Target, an Stc1 domain-containing protein from Dikarya (possibly just one domain): MSDTTATSVEINDALFCQPHLKEICEDCSFDGREENDAFFGFDPIDREGIEAPSASPNKDGVYQCKKHSSTTCSQCFGWKKQITRSRTAAKKAGKKAGGGSNLY

Starting design, a 90-residue minibinder: QYHNSLFYLKLEKLDYSLISKKQFRAVLRKIFYYASKLRRGKLPKTLQTFYETIIIDGRIFRLRIDFDWYPDKNGEYDEIDVIVRFYLIN

Predicted complex (target, then binder):
């Protein structure tokens, strides 16, 4: 039986590459920023990626934080807050809204 | 420019009795992704049907997303309704 491996995983409400749990991963040719921004109602911006280094799958294959064994941990998996901070840093660094927002 | 109206759109043909919370979120993620591209002019407006293959807990699903354009009172495409069809692929 061939195993069709997903190239991304959802941890709480954000997407990451499956092998490395990074929002941006060159080894996986994965960039989840646009999908994650869109999911939270943001236009995309060229921002730093978030990561989920403390996540691991439980017995049901659902990712949980290691510190609290929670699949929805607001402290470990508060992705909207982390993305918002990354967006703010990108705006302060003079980054343009992500590749074509405001096109009319 | 169209509004991001997906929050208020009824997902027609989506059988909520057969969809887990995880599946529903995966569908919404793809809807928001394509709706964002359409709103920002990143895809031709003639592309109104999108197919995705999504993998949830090792199972493969086929997703068909239809965007139904409505012209506003000026004949412009400012509103989008979304129709989603969700199929299990064994």

The site combines acidic target residues (Glu10, Asp13, Glu34, Glu35, Asp43) with nonpolar ones (Leu15, Ala38, Phe39, Pro44). The binder's first helix meets them with arginines, lysines and two aromatic rings. All structures and effects on binding described here are a prediction model's estimates, presumably reasonable but never measured.

## Variant 1

Tyr33Arg + Arg40Leu is predicted to impair binding severely. In the starting helix, Tyr33 rests against target Glu34 and Glu35, while Arg40 forms a salt bridge with Glu34 and touches Asp43 and Pro44. The variant cannot be placed reliably on the target. Leucine cannot replace that charge pair, though either mutation could be responsible.

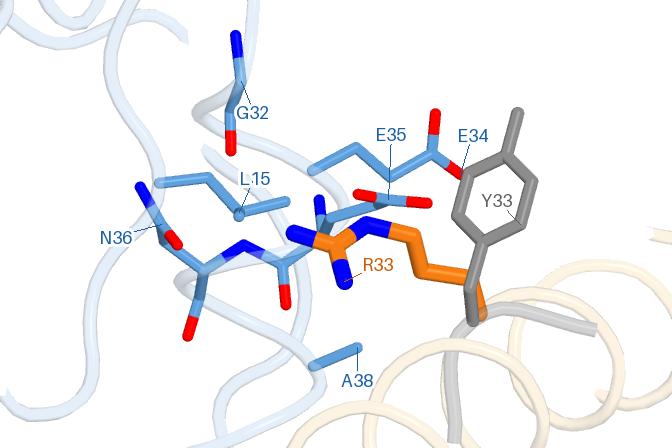
Tyr33Arg overlaid on the earlier pose, with the old side chain gray, the new one orange, and target residues, including Glu34 and Glu35, blue. Only one of the repeated predictions is pictured each time, with dashes for its possible hydrogen bonds; some don't hold up in repeat predictions, and the text doesn't count them.

## Variant 2

After Ser36Leu + Ile60Met, predicted affinity is lower. Binder Ser36 only grazes target Ala38 and Pro44, whereas leucine packs against both; position 60, in the third strand, makes no lasting contact either way. The added packing does not explain the decline.

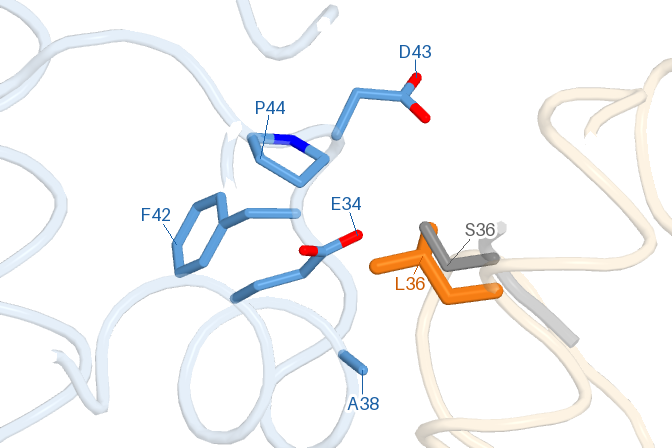
Ser36Leu beside target Ala38 and Pro44.

## Variant 3

With Arg25Met + Ile55Tyr on the binder, modelled affinity decreases relative to the running best. Arg25 pairs with target Glu10 and Asp13 and leans on Phe39; Ile55, in the second strand, has no stable contact. No dependable complex emerges, perhaps because methionine offers nonpolar bulk but no charge for the two acids.

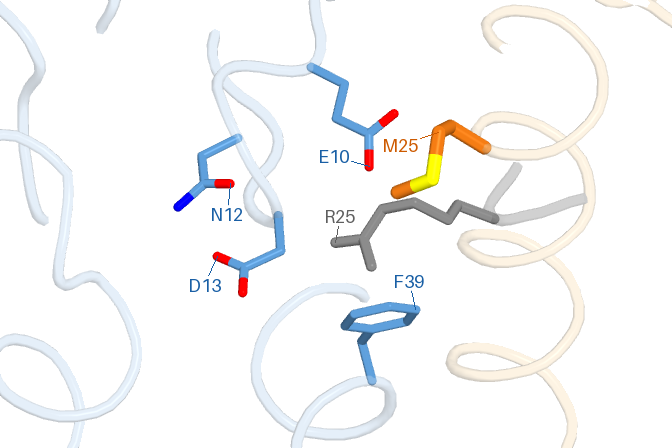
Arg25Met on the earlier pose, near target Glu10, Asp13 and Phe39.

## Variant 4

Lys22Val + Lys37Met is expected to weaken binding greatly. Of these two helix lysines, only Lys37 holds a steady partner, target Glu34. The variant's placement is uncertain. Losing that salt bridge may matter, as may shedding two positive charges near an acidic surface.

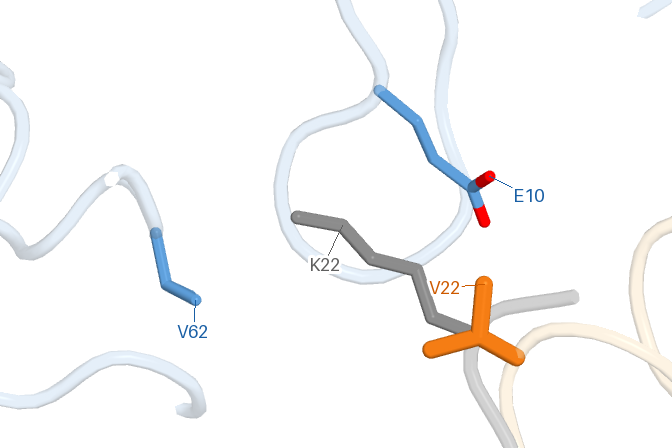
Lys22Val with target Glu10 and Val62.

## Variant 5

After Leu28Tyr + Arg29Ile + Arg39Tyr, expected affinity is much lower. Binder Leu28 brushes target Phe39, Arg29 pairs with Glu10 while lying against Leu15, Glu35 and Phe39, and binder Arg39 pairs with Asp43. Neither salt bridge can survive these replacements, which may be why no clear binding mode appears.

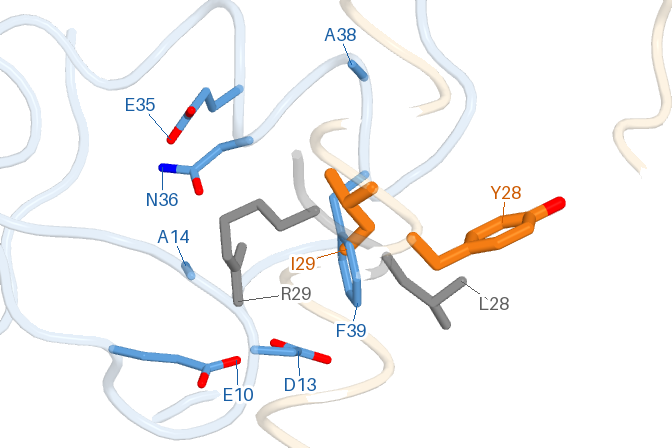
Arg29Ile and Leu28Tyr on the earlier pose, near target Glu10, Glu35 and Phe39.

## Variant 6

With Phe32Tyr + Arg40Ile + Ile55Val, computed affinity falls far below the running best. Binder Phe32 sits on target Ala38 and Phe39, while Ile55 lacks a steady partner. Tyrosine brings a hydroxyl to that nonpolar patch, and isoleucine forfeits Arg40's bridge to target Glu34. Both are plausible costs, but there is no trustworthy pose to check.

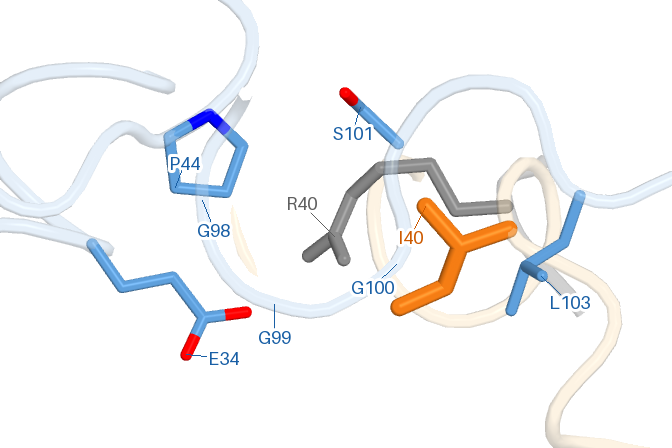
Arg40Ile on the earlier pose, near target Glu34 and Pro44.

## Variant 7

Phe32Tyr + Lys37Tyr is predicted to impair binding badly. The ring facing target Ala38 and Phe39 again gains a hydroxyl, and the charge facing Glu34 disappears. Docking becomes uncertain. This variant and variant 4 both lack binder Lys37 and fare poorly, but neither isolates it.

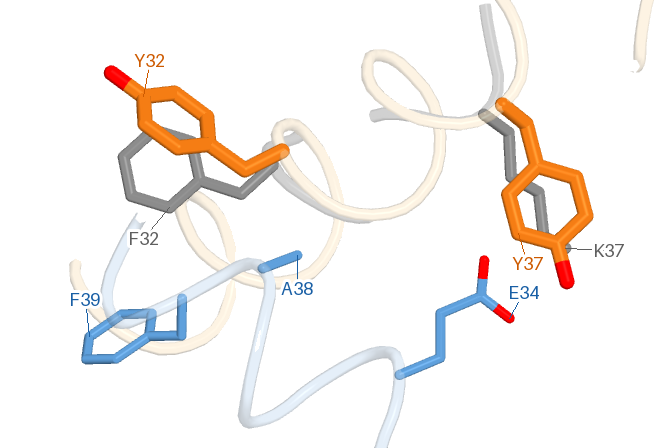
Phe32Tyr and Lys37Tyr on the earlier pose, near target Glu34, Ala38 and Phe39.

## Variant 8

After Arg39Gly + Asp78Asn, predicted affinity is far lower. Binder Arg39 bridges to target Asp43, whereas Asp78, in the fourth strand, has no regular contact. The variant finds no convincing pose. Glycine removes the charge and, being very flexible, may also loosen the helix.

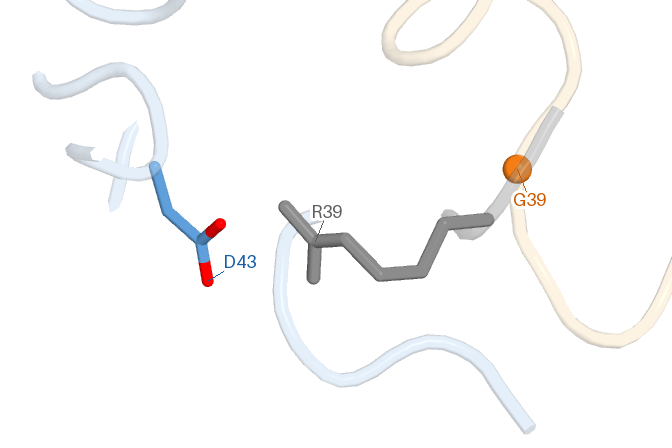
Arg39Gly on the earlier pose, beside target Asp43.

## Variant 9

With Gln1Lys + Ile60Val, modelled affinity roughly matches the running best. Neither the terminal position nor the strand position engages the target steadily, before or after. Binder Phe32 loses its contact with target Ala38 at no evident cost. The starting design remains the running best.

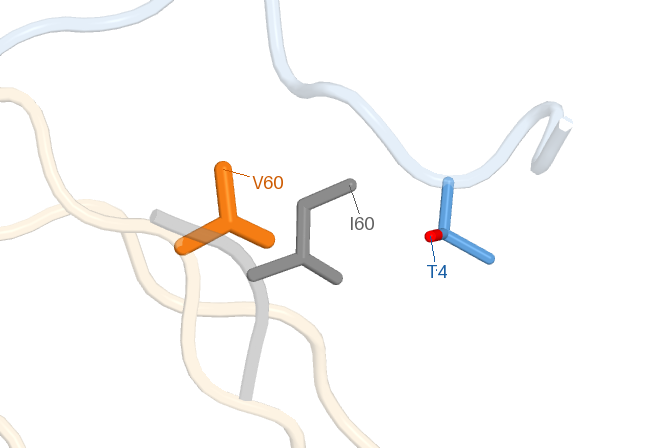
Ile60Val with target Thr4.

## Variant 10

Arg25Leu + Arg29His + Lys30His is predicted to reduce binding sharply. The original three residues form salt bridges with target Glu10, Asp13 and Glu35. Leucine is uncharged, and histidine is short and mostly neutral at physiological pH, so losing this network could explain why the binder has no settled placement.

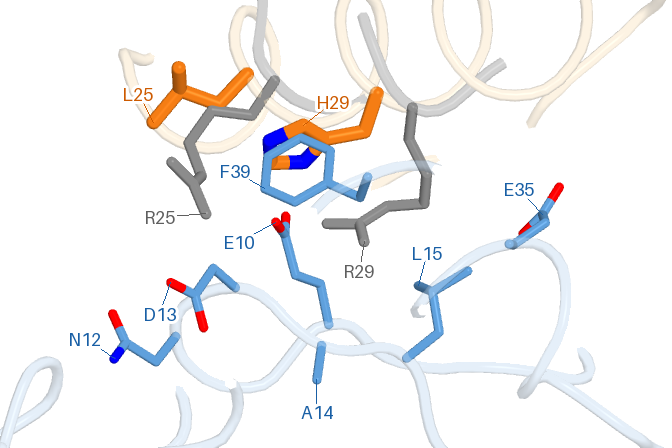
Arg29His and Arg25Leu on the earlier pose, near target Glu10, Asp13 and Glu35.

## Variant 11

After Arg25Phe + Tyr33Asn + Arg40Met, computed affinity is much lower. The mutations remove the charges that meet target Glu10, Asp13 and Glu34, plus the ring covering Glu34 and Glu35. No reliable complex results. Hydrophobic residues again seem poor substitutes for these arginines, although other mutations always accompany them.

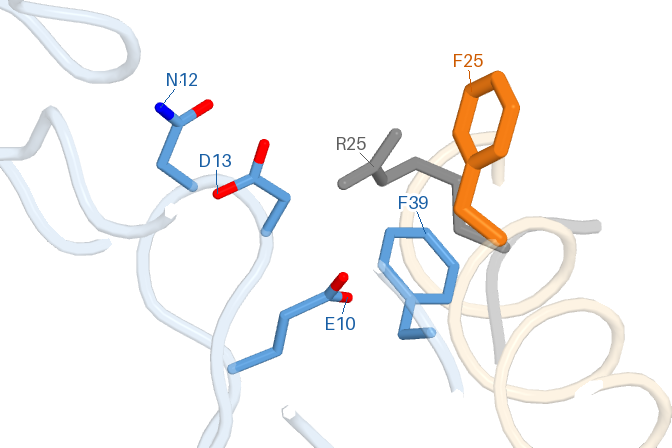
Arg25Phe on the earlier pose, near target Glu10, Asp13 and Phe39.

## Variant 12

With Ile31Ser + Ile80Leu, predicted affinity increases relative to the running best. Binder position 31 lies in the first helix and position 80 in the fourth strand, and neither keeps contact with the target before or after. Their contacts therefore leave the gain unexplained. Both mutations are carried forward.

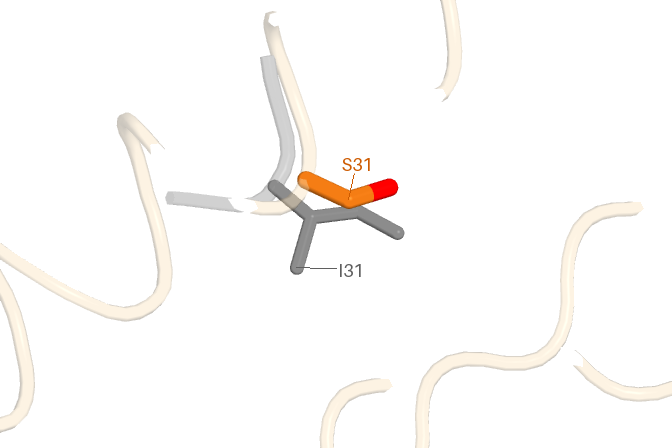
Ile31Ser, with no target residue close enough to draw.

## Variant 13

Arg29Ala + Ser36Asn + Ile55Val is expected to impair binding severely. In the new running best, Arg29 bridges to target Glu10, hydrogen-bonds to Asn36 and the Asp13 backbone, and rests on Ala14. Binder Ser36 and Ile55 merely skim target Ala38 and Asp3, respectively. The variant's pose is unresolved; alanine's inability to reach Arg29's polar partners is the likeliest cause.

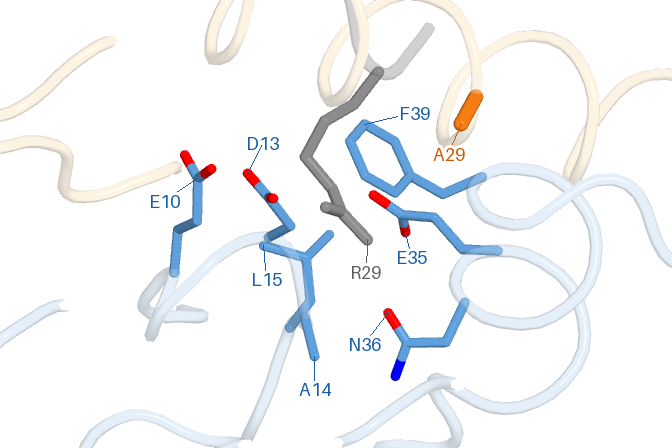
Arg29Ala among target Glu10, Asp13, Ala14 and Asn36.

## Variant 14

After Arg29Asn + Lys30Arg + Phe32Tyr, expected affinity is far lower. Binder Lys30 both packs and pairs with target Glu35, and Phe32 touches Phe39. Arginine preserves the charge at position 30, but asparagine lacks the charge and length of Arg29. Without a credible pose, the three effects remain hard to separate.

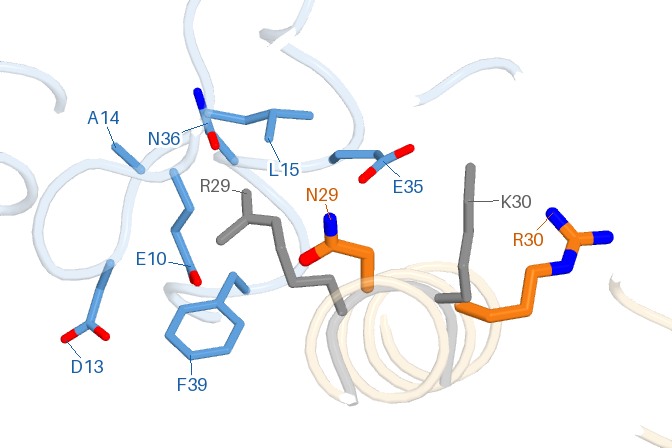
Arg29Asn and Lys30Arg on the earlier pose, near target Glu10, Asp13 and Glu35.

## Variant 15

With Tyr16Ser + Glu76Asp + Asp78Asn, modelled affinity rises far above the running best. These positions, two in loops and one in the fourth strand, have no steady target contact in either design. Elsewhere, binder Ser5 gains a hydrogen bond to the backbone of target Phe40. A loop adjustment or the reduced negative charge might help, but no single mutation can be credited. All three are carried forward. The presence of Asp78Asn here suggests that Arg39Gly is the larger problem in variant 8.

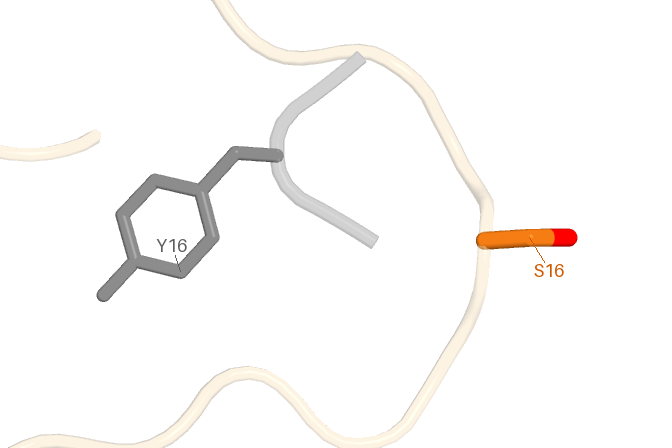
Tyr16Ser, with the old binder laid onto the new pose and no target residue near enough to draw.

## Variant 16

Ile54Arg + Ile55Val is predicted to weaken binding greatly. In the binder's second strand, Ile55 now packs against target Asp3, while Ile54 has no lasting partner on the target. The variant cannot be docked with confidence. Valine may shorten that contact, or arginine may disturb the binder's own packing.

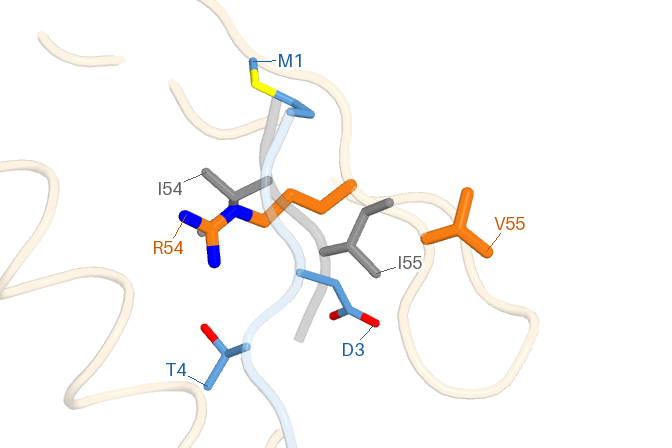
Ile55Val and Ile54Arg on the earlier pose, near target Met1, Asp3 and Thr4.

## Variant 17

After His3Phe + Tyr34Arg + Leu38Tyr, predicted affinity is much lower. Binder His3, in a loop, and Tyr34 and Leu38, in the first helix, make no persistent target contacts, yet the variant's placement becomes unreliable. The contacts offer no explanation; an effect on the fold is possible.

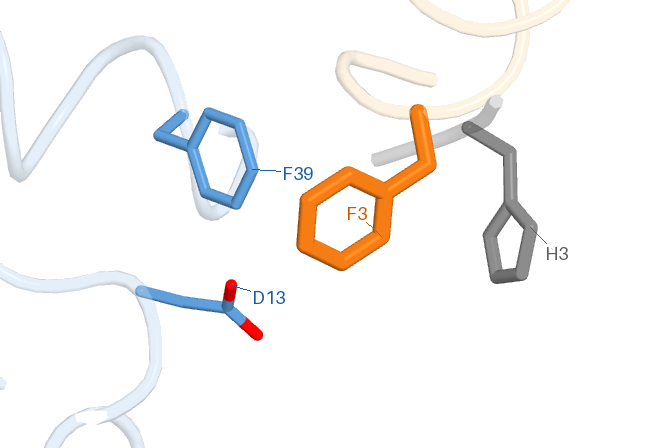
His3Phe on the earlier pose, near target Asp13 and Phe39.

## What the target wants

The best design overall is variant 15, which carries Tyr16Ser + Ile31Ser + Glu76Asp + Asp78Asn + Ile80Leu. Its interface is modelled with confidence, and it is predicted to bind far better than the start.

Final sequence: QYHNSLFYLKLEKLDSSLISKKQFRAVLRKSFYYASKLRRGKLPKTLQTFYETIIIDGRIFRLRIDFDWYPDKNGDYNELDVIVRFYLIN

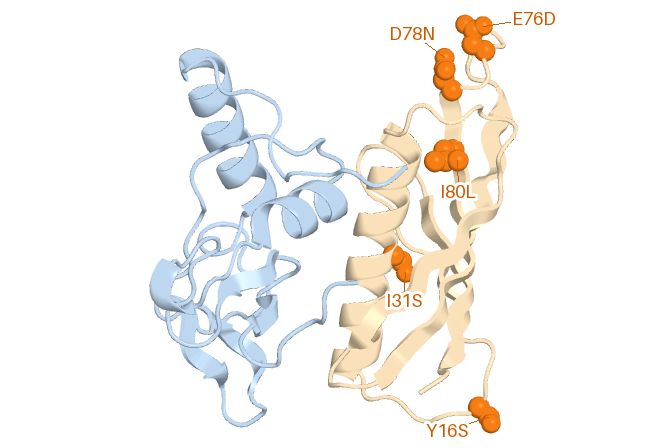
The whole final complex, with the target pale blue, the binder pale orange, and side chains that differ from the start as orange spheres.

The predictions favor a helix that presents long, positive side chains to the target's acids. In the final complex, binder Arg25 pairs with Glu10 and Asp13, Arg29 with Glu10 and Glu35, Lys30 with Glu35, and Arg40 with Glu34. Among these charges, nonpolar Leu28 and Phe32 cover target Phe39, aromatic Tyr33 lies on Glu34 and Glu35, and small Ser36 fits against Ala38. Beyond the helix, binder Asn4 and Ser5 hydrogen-bond to the target backbone at Ala38 and Phe40, Ser5 also reaches Lys80, and Leu6 and Ile55 pack against target Gly41 and Asp3.

The predictions disfavor neutralizing the helix's interface charges, including Lys37 and Arg39, although their starting salt bridges are absent from the final interface. Variants with tyrosine at binder position 32, larger residues at 36 or replacements at 55 also fare poorly. Because every variant combines mutations, these cautions remain inferences. The predicted gains come from keeping the binding face intact and changing positions that make no steady target contact, though such changes can also do harm.